Biochemist: What are we starting from, and how does it sit on the target?

Structural biologist: The target is the ribonuclease P/MRP protein subunit POP5 from Pneumocystis, and the binder is a nanobody, numbered sequentially along its chain. All the structures and effects we discuss come from a prediction model, and real binding may differ. The starting design has no reliable placement on the target.

Biochemist: The target sequence is: MVRFKSRYIVFQIFQENQLISTLFNTNWTEHKPFIPIKLSDKLTTLTSHNLLNLIKEHVYLNFGDWGQGLIAASLNIKYYSPATHTGIIRVSRQHYRLVWAVLTFIKTIQDQPILIRVLRINGTIKKAKMFLIQRNQDLLIKEKFRKNI

The starting nanobody is: DVQLVESGGGLVHPGGSLRLSCAASGRTFDILAMGWFRQAPGKDREFVAAISWYALLPYYADSVQGRFTISRDNDKNSVYLQMNSLKPEDTAVYYCAARSRFTRNFTESNVDYWGRGTQVTVSS

Folding the sequences together gives this model.
């Protein structure tokens, strides 16, 4: 019997205006650490259910019934934080690159321009959760330091 | 058990505009796409336009491309069809339709919920 193996895609959603400001800001006197930034109010209603269906719609758009068939049994959202817009996607080891590609193709959510950045691919949910915990602790330390300056 | 209620139909001169609305109520959690079909007298019901519920990706029949625009408000379970440059051949009963499945293009056979229809008449 072949063991079913999964990959865990750790991701974060950024607003495009946030990314545009970073790219075109010519003033380098301010330190801009990587800090989770609250998305617009329109995106505060995003849930793991909505996000899962959005991803499935884009899999269908880009890869049709073939792509849907490849990921249908394995694709799931294991974690999603509405506060930080970070999450963890489970998908089969064989097809995770298809889902990764789809995440990079998503340009809007609820009519808001966004970017989904893949932060890490892990082989276990435990490693994926530990990565997010460590990352969030690092970001909170940097945010406290920034505010004290 | 989703209920769909259309509004905005009426009589308009050729070249005019109308805006159709469709409000969904009930167990709307299951909706994955909404759209519009139309049926002219003596003809089969045909696809007009649809929009995916979460990605908001619109698609149109060739006969209405560039003239009709489908949209959805995030805050409401409503879909709108802006119909511009109306022609006499656009005269039909327009039906709101909703689908709860990730399947092929929006077709009459894969619609799960229908509205009652609203009449659009384009005449001099």
């Amino acid at each position: 019997m072949v063991r079913f193996k999964s990959r865990y895609i750790v991701f974060q959603i950024f607003q495009e205006n946030q990314l545009i400001s970073t790219l075109f800001n010519t003033n380098w006197t301010e330190h801009k650490p990587f800090i989770p930034i609250k998305l617009s109010d329109k995106l505060t209603t995003l849930t793991s259910h909505n996000l899962l269906n959005l991803i499935k719609e884009h899999v269908y758009l880009n890869f049709g019934d073939w792509g849907q068939g490849l990921i249908a049994a394995s694709l799931n959202i294991k974690y999603y934080s509405p506060a930080t817009h970070t999450g963890i996607i489970r998908v089969s080891r064989q097809h995770y690159r298809l889902v990764w590609a789809v995440l990079t193709f998503i340009k809007t959510i609820q009519d808001q321009p966004i970017l989904i950045r893949v932060l890490r691919i892990n082989g276990t949910i435990k490693k994926a959760k530990m990565f997010l915990i460590q990352r969030n602790q690092d970001l909170l330390i940097k945010e406290k330091f920034r505010k004290n300056i | 058990d989703v209920q769909l209620v259309e509004s905005g139909g009426g009589l308009v001169h050729p070249g005019g505009s109308l805006r159709l609305s469709c409000a969904a109520s009930g167990r709307t959690f299951d909706i994955l796409a909404m759209g519009w079909f139309r049926q002219a007298p003596g003809k089969d019901r045909e696809f007009v336009a649809a929009i995916s519920w979460y990605a908001l990706l619109p698609y149109y029949a060739d006969s209405v491309q560039g003239r009709f625009t489908i949209s959805r408000d995030n805050d409401k379970n409503s879909v709108y069809l802006q119909m511009n440059s109306l022609k006499p051949e656009d005269t039909a009963v327009y039906y709101c339709a909703a689908r709860s499945r990730f399947t092929r293009n929006f077709t009459e056979s894969n619609v799960d919920y229908w509205g009652r229809g609203t009449q659009v008449t384009v005449s001099s």

That is our first template, the best design so far against which each mutant is compared. What does A55S, in CDR2, do?

Structural biologist: It is predicted to be harmful. Serine adds a hydroxyl to a small side chain, but neither version has a dependable pose, so I can't point to a contact that explains it.

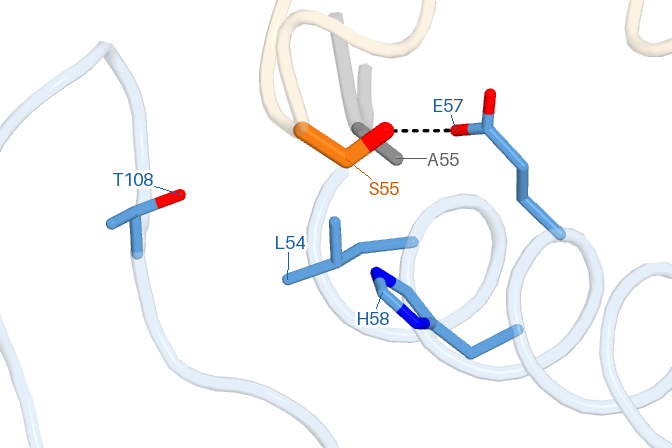
A55S near target L54, E57 and H58, with the old side chain gray, the new one orange and the target's residues blue. These views use one predicted model apiece and draw its polar contacts as dashes; the text goes by what most predictions agree on, which may be fewer bonds.

Biochemist: And T103A, in CDR3?

Structural biologist: That mutant scores below the template. It gives up threonine's hydroxyl and branching, and the binder's position remains uncertain.

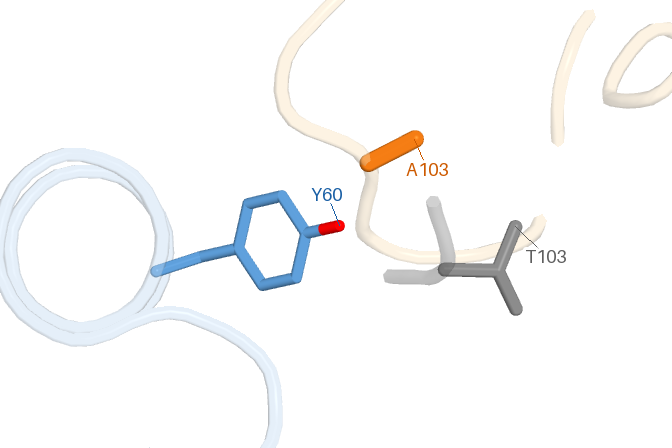
T103A, with target Y60.

Biochemist: What about its neighbor, with F102I?

Structural biologist: The calculation disfavors it. A flat aromatic ring becomes a branched aliphatic group. Shape may matter here, though there is no trustworthy interface to check that against.

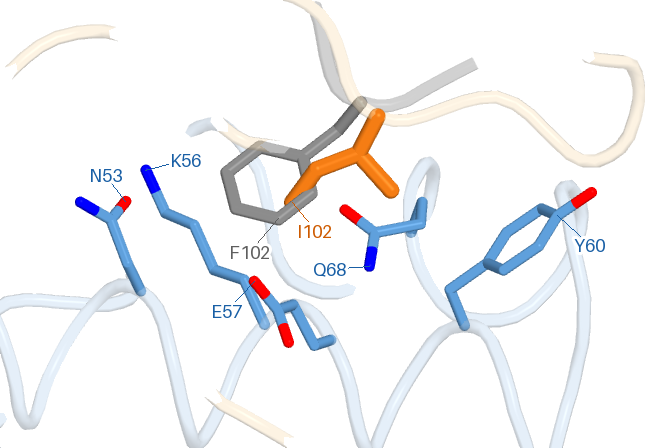
F102I, with target N53, K56, E57 and Y60.

Biochemist: Back in CDR2, how does Y54K fare?

Structural biologist: It is predicted to diminish binding. A flexible, positively charged chain replaces the tyrosine ring, and the nanobody still finds no definite site.

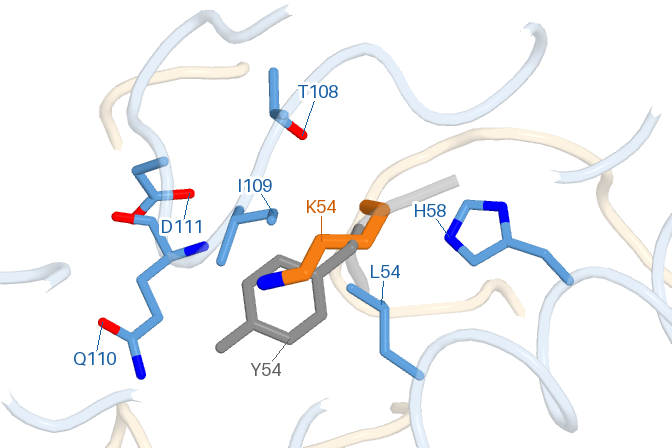
Y54K, with the old binder laid onto the new pose near target L54, H58, I109 and Q110.

Biochemist: Suppose Y54H is combined with L32T in CDR1?

Structural biologist: The pair is predicted to impair binding. Both side chains become smaller and more polar. With simultaneous changes and an unresolved pose, I can't blame either one.

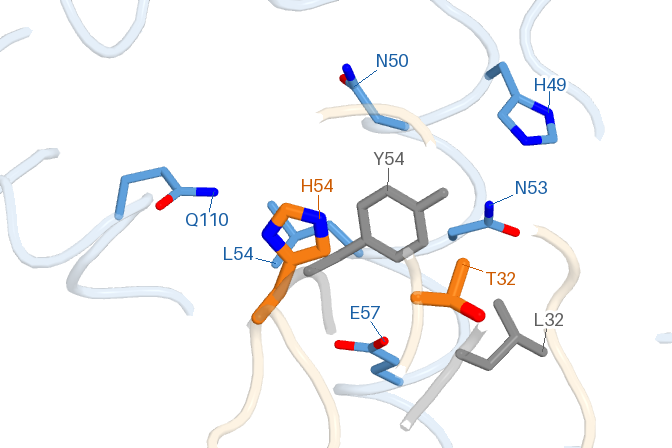
Y54H and L32T, with target H49, N50, N53 and L54.

Biochemist: What happens with Y54R?

Structural biologist: It also scores below the template. Arginine offers a flat, hydrogen-bonding end group, but like lysine it is charged, and no convincing complex emerges.

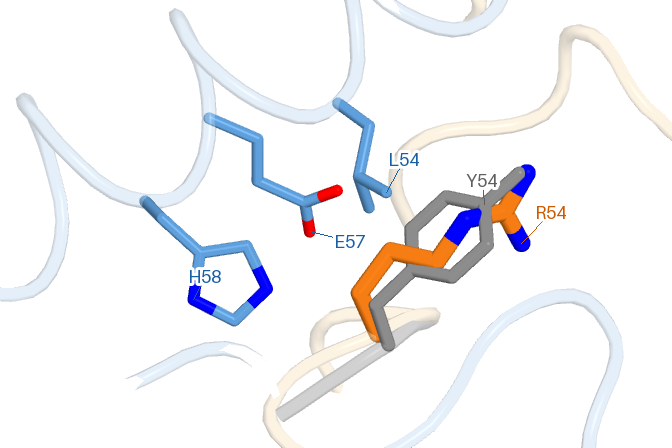
Y54R, with the old binder laid onto the new pose near target L54, E57 and H58.

Biochemist: And removing the side chain, with Y54G?

Structural biologist: That is predicted to be harmful, and the placement stays uncertain. Glycine adds no charge, so charge alone is unlikely to explain the results at this position.

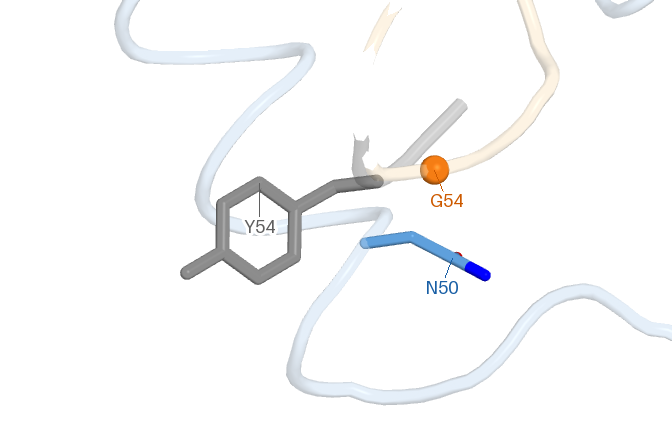
Y54G, with the old binder laid onto the new pose near target N50.

Biochemist: What does R104G do in CDR3?

Structural biologist: It is disfavored by the calculation. The loop loses a positive charge and probably becomes more flexible, but without a settled pose I can't say whether either is responsible.

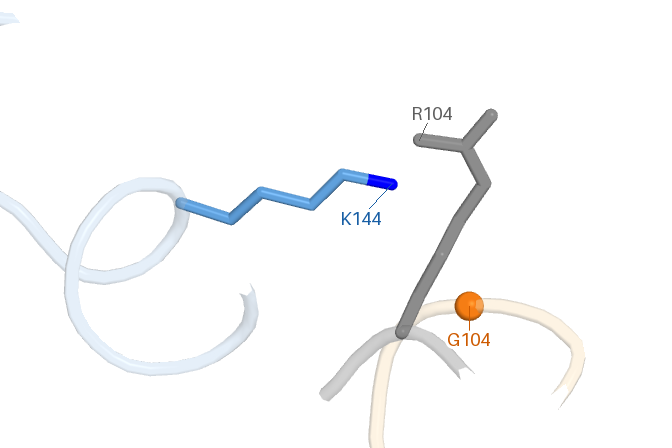
R104G, with the old binder laid onto the new pose near target K144.

Biochemist: How about Y54I?

Structural biologist: The model predicts that it diminishes binding, again without a clear pose, so a hydrophobic side chain isn't enough. Every replacement of binder Y54 has lost ground, which suggests that its large ring and hydroxyl together are useful. The starting design is still the template.

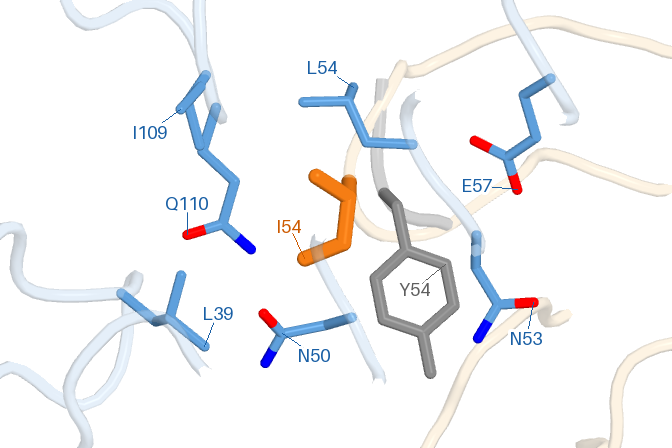
Y54I, with target N50, L54, I109 and Q110.

Biochemist: What about L57H, further along CDR2?

Structural biologist: It is predicted to boost binding greatly. The nanobody now takes up a well-defined position, with its H57 resting against target L61 on a helix. Histidine can lay a flat face on leucine while keeping polar edges toward water, which may suit this spot, although that contact hardly explains so large an effect. This mutant becomes the template.

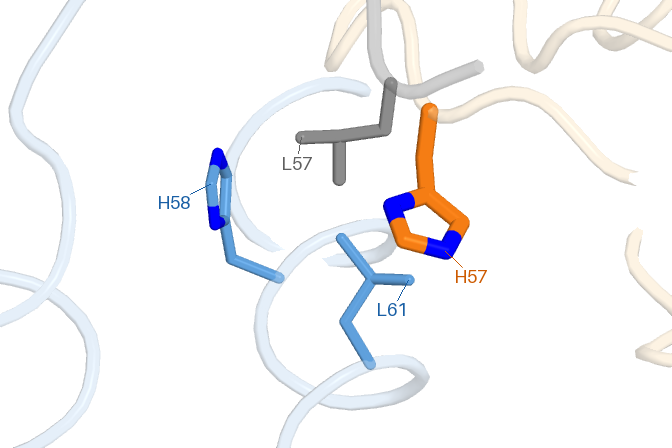
L57H, with target H58 and L61.

Biochemist: What does A55S do in this background?

Structural biologist: Here it is predicted to be helpful. The alanine lay against target E57 and H58 and made a backbone hydrogen bond to E57. The serine makes a side-chain hydrogen bond to that glutamate, whose carboxylate is a good partner for a hydroxyl.

The pose shifts too. Binder L32 gains contact with target H49 and N50, and binder Y54 gains a hydrogen bond to N50. Meanwhile binder F29 leaves target H49, and Y54 loses its packing against target N53 and L54. The benefit may come from the whole rearrangement. The same change was disfavored earlier, so the hydroxyl seems useful only once the loop is positioned. A55S is carried forward.

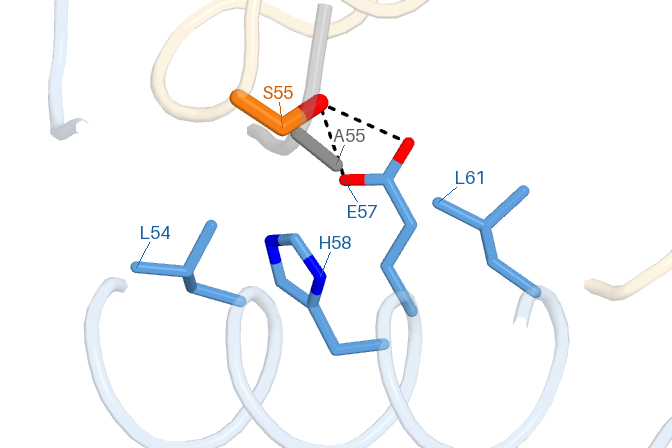
A55S, with target L54, E57, H58 and L61.

Biochemist: Next, W53F in CDR2 together with R101M in CDR3?

Structural biologist: The double mutant scores above the template. The tryptophan only grazed target Q110, whereas the phenylalanine makes a backbone hydrogen bond to it. Perhaps the smaller ring lets CDR2 settle against that target loop. Binder R101 brushed target N53, and the uncharged methionine lightly touches both H49 and N53.

Elsewhere, binder Y54 regains its packing on target L54, while binder L32 loses contact with H49. Neither change appears alone, so I can't divide the credit. Both join the template.

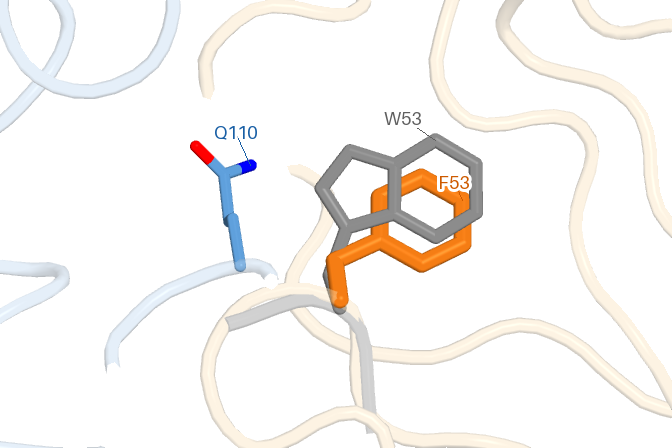
W53F, with target Q110.

Biochemist: And S100N, in CDR3?

Structural biologist: It is predicted to impair binding severely. Serine and asparagine both make a backbone hydrogen bond to target H49, so the contacts don't account for it. The larger side chain might disturb the shape of the loop, but that is a guess. The serine stays.

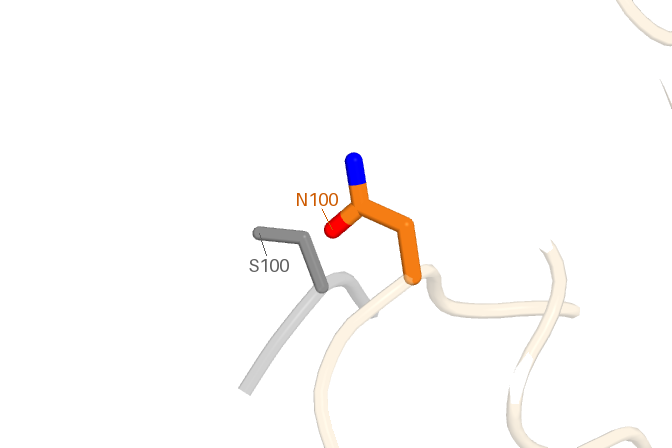
S100N, with no target residue close enough to be drawn.

Biochemist: What does D30V do in CDR1?

Structural biologist: It is predicted to be harmless, scoring about level with the template. The aspartate only skimmed target H49, and the valine has no consistent contact. Binder Y54 also loses its packing on target L54. The charge at this peripheral position seems to contribute little, but removing it brings no gain, so the template is unchanged.

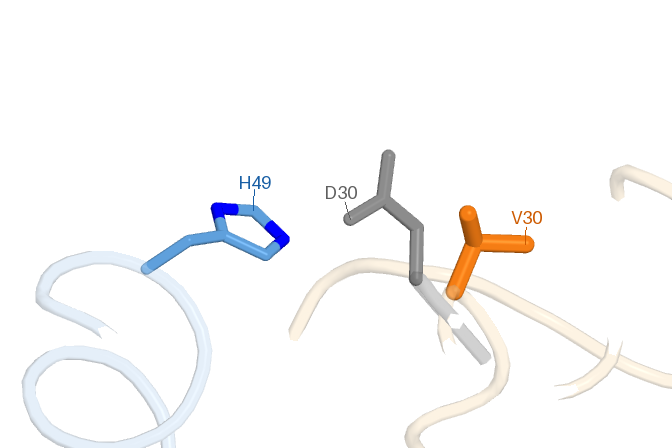
D30V, with target H49.

Biochemist: And D30V along with L32A?

Structural biologist: The calculation is essentially indifferent to that pair. Where the aspartate skimmed target H49, the valine now makes a backbone hydrogen bond to it. Binder L32 lay against target N50 and N53, and the shorter alanine reaches only N53. Binder S100 gains a backbone hydrogen bond to N53, and Y54 again loses target L54.

Since D30V alone is also neutral, the leucine's bulk appears dispensable here, perhaps because backbone bonds make up for it. Neither change is kept.

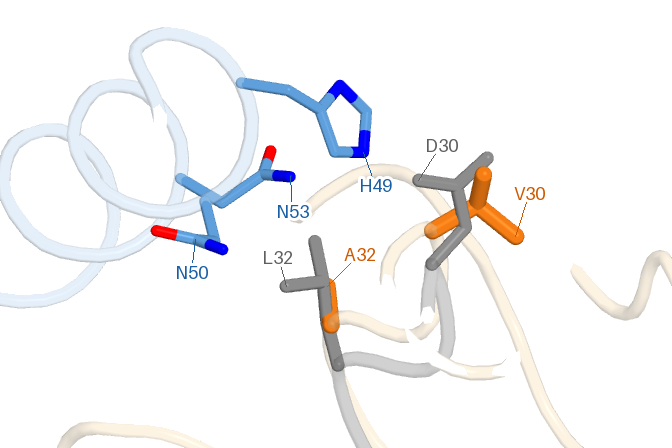
L32A and D30V, with target H49, N50 and N53.

Biochemist: What about S55D, in CDR2?

Structural biologist: It is predicted to be very harmful. The serine's hydrogen bond to target E57 goes, and the binder as a whole no longer has a reliable placement. Aspartate would put a negative charge beside that glutamate, so repulsion is a likely cause. That fits with neutral alanine being accommodated there and serine, a hydrogen-bond donor, doing better once the binder is docked. We keep the serine.

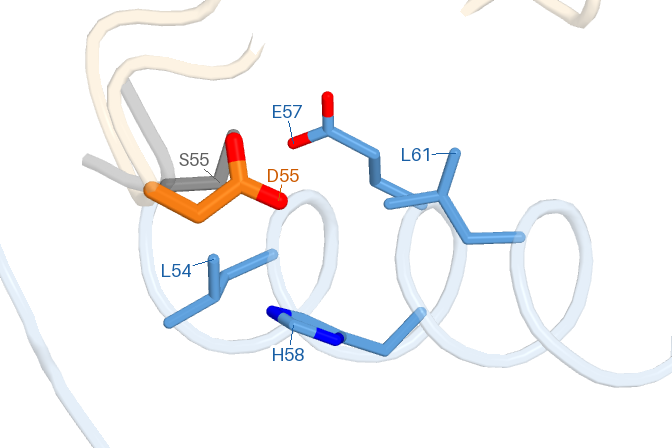
S55D, with the variant laid onto the earlier design's pose near target L54, E57, H58 and L61.

Biochemist: And S52R, in the same loop?

Structural biologist: That mutant scores far below the template. The serine hydrogen bonds to target E57, and the arginine instead forms a salt bridge with it and leans on target Y60. But the pose moves. Binder F29 picks up target Q110, and binder D30 contacts and hydrogen bonds to N50. In exchange, binder L32 loses N50, and Y54 loses both its packing on target L46 and its hydrogen bond to N50.

I infer that the long side chain displaces the binder from a better fit, at a cost the salt bridge can't repay. The change is dropped.

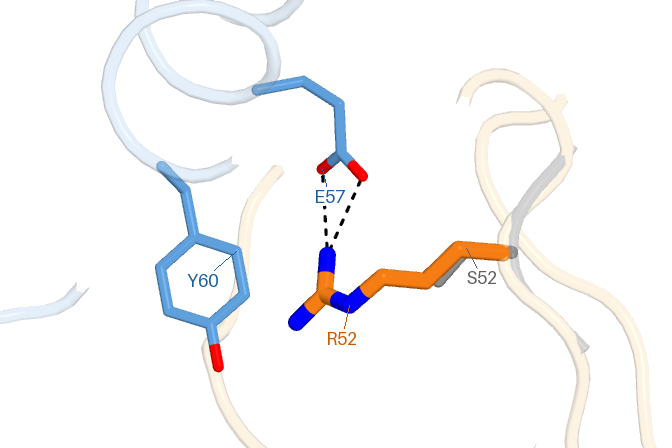
S52R, with the old binder laid onto the new pose near target E57 and Y60.

Biochemist: Which design comes out best overall?

Structural biologist: The one carrying L57H, A55S, W53F and R101M. It scores far above the start and has a confidently predicted interface.

Its sequence is: DVQLVESGGGLVHPGGSLRLSCAASGRTFDILAMGWFRQAPGKDREFVAAISFYSLHPYYADSVQGRFTISRDNDKNSVYLQMNSLKPEDTAVYYCAARSMFTRNFTESNVDYWGRGTQVTVSS

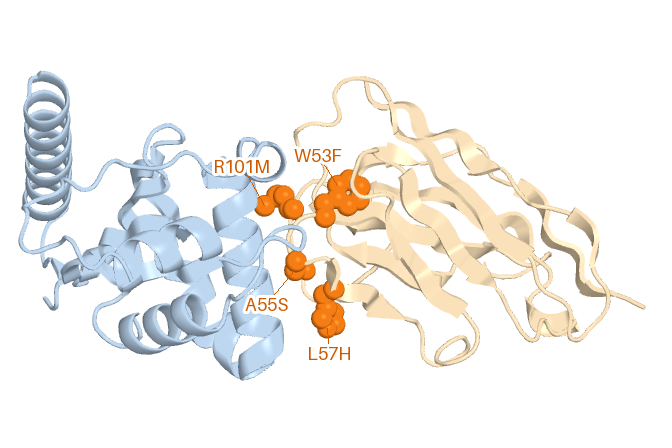
The whole final complex, with the target pale blue, the binder pale orange and the side chains that differ from the start as orange spheres.

Biochemist: So what does this target want from a binder?

Structural biologist: The predictions favor a CDR2 that spans the target's helical face and the neighboring loops. Binder Y54 is central. It nestles against target L46, N50, L54, I109 and Q110, hydrogen bonds to T45 and N50, and pairs backbone to backbone with Q110. That mixed surface appears to suit a large aromatic with a polar tip. Alongside it, binder F53 makes a backbone hydrogen bond to Q110, and binder L56 lies against Q110 and D111.

Target E57 is modelled as taking hydrogen bonds from binder S52, S55 and Y59, so neutral hydroxyls are favored around it. Target L61 is covered by the rings of binder H57 and Y59, and histidine at 57 brings the largest predicted gain.

In CDR3, binder F102 lies across target N53, K56, E57 and Y60, while binder R104 rests on Y60 and forms a salt bridge with D65. That suggests keeping an aromatic at 102 and a positive charge at 104, although their replacements, like those of Y54, were compared only before a pose emerged. Binder S100 makes a backbone hydrogen bond to H49 and is favored over asparagine. CDR1 positions 30 and 32 look more forgiving.

Above all, the predictions argue against an acid at binder position 55, next to target E57, and against trading the small serine at 52 for a long arginine, even when it offers a salt bridge.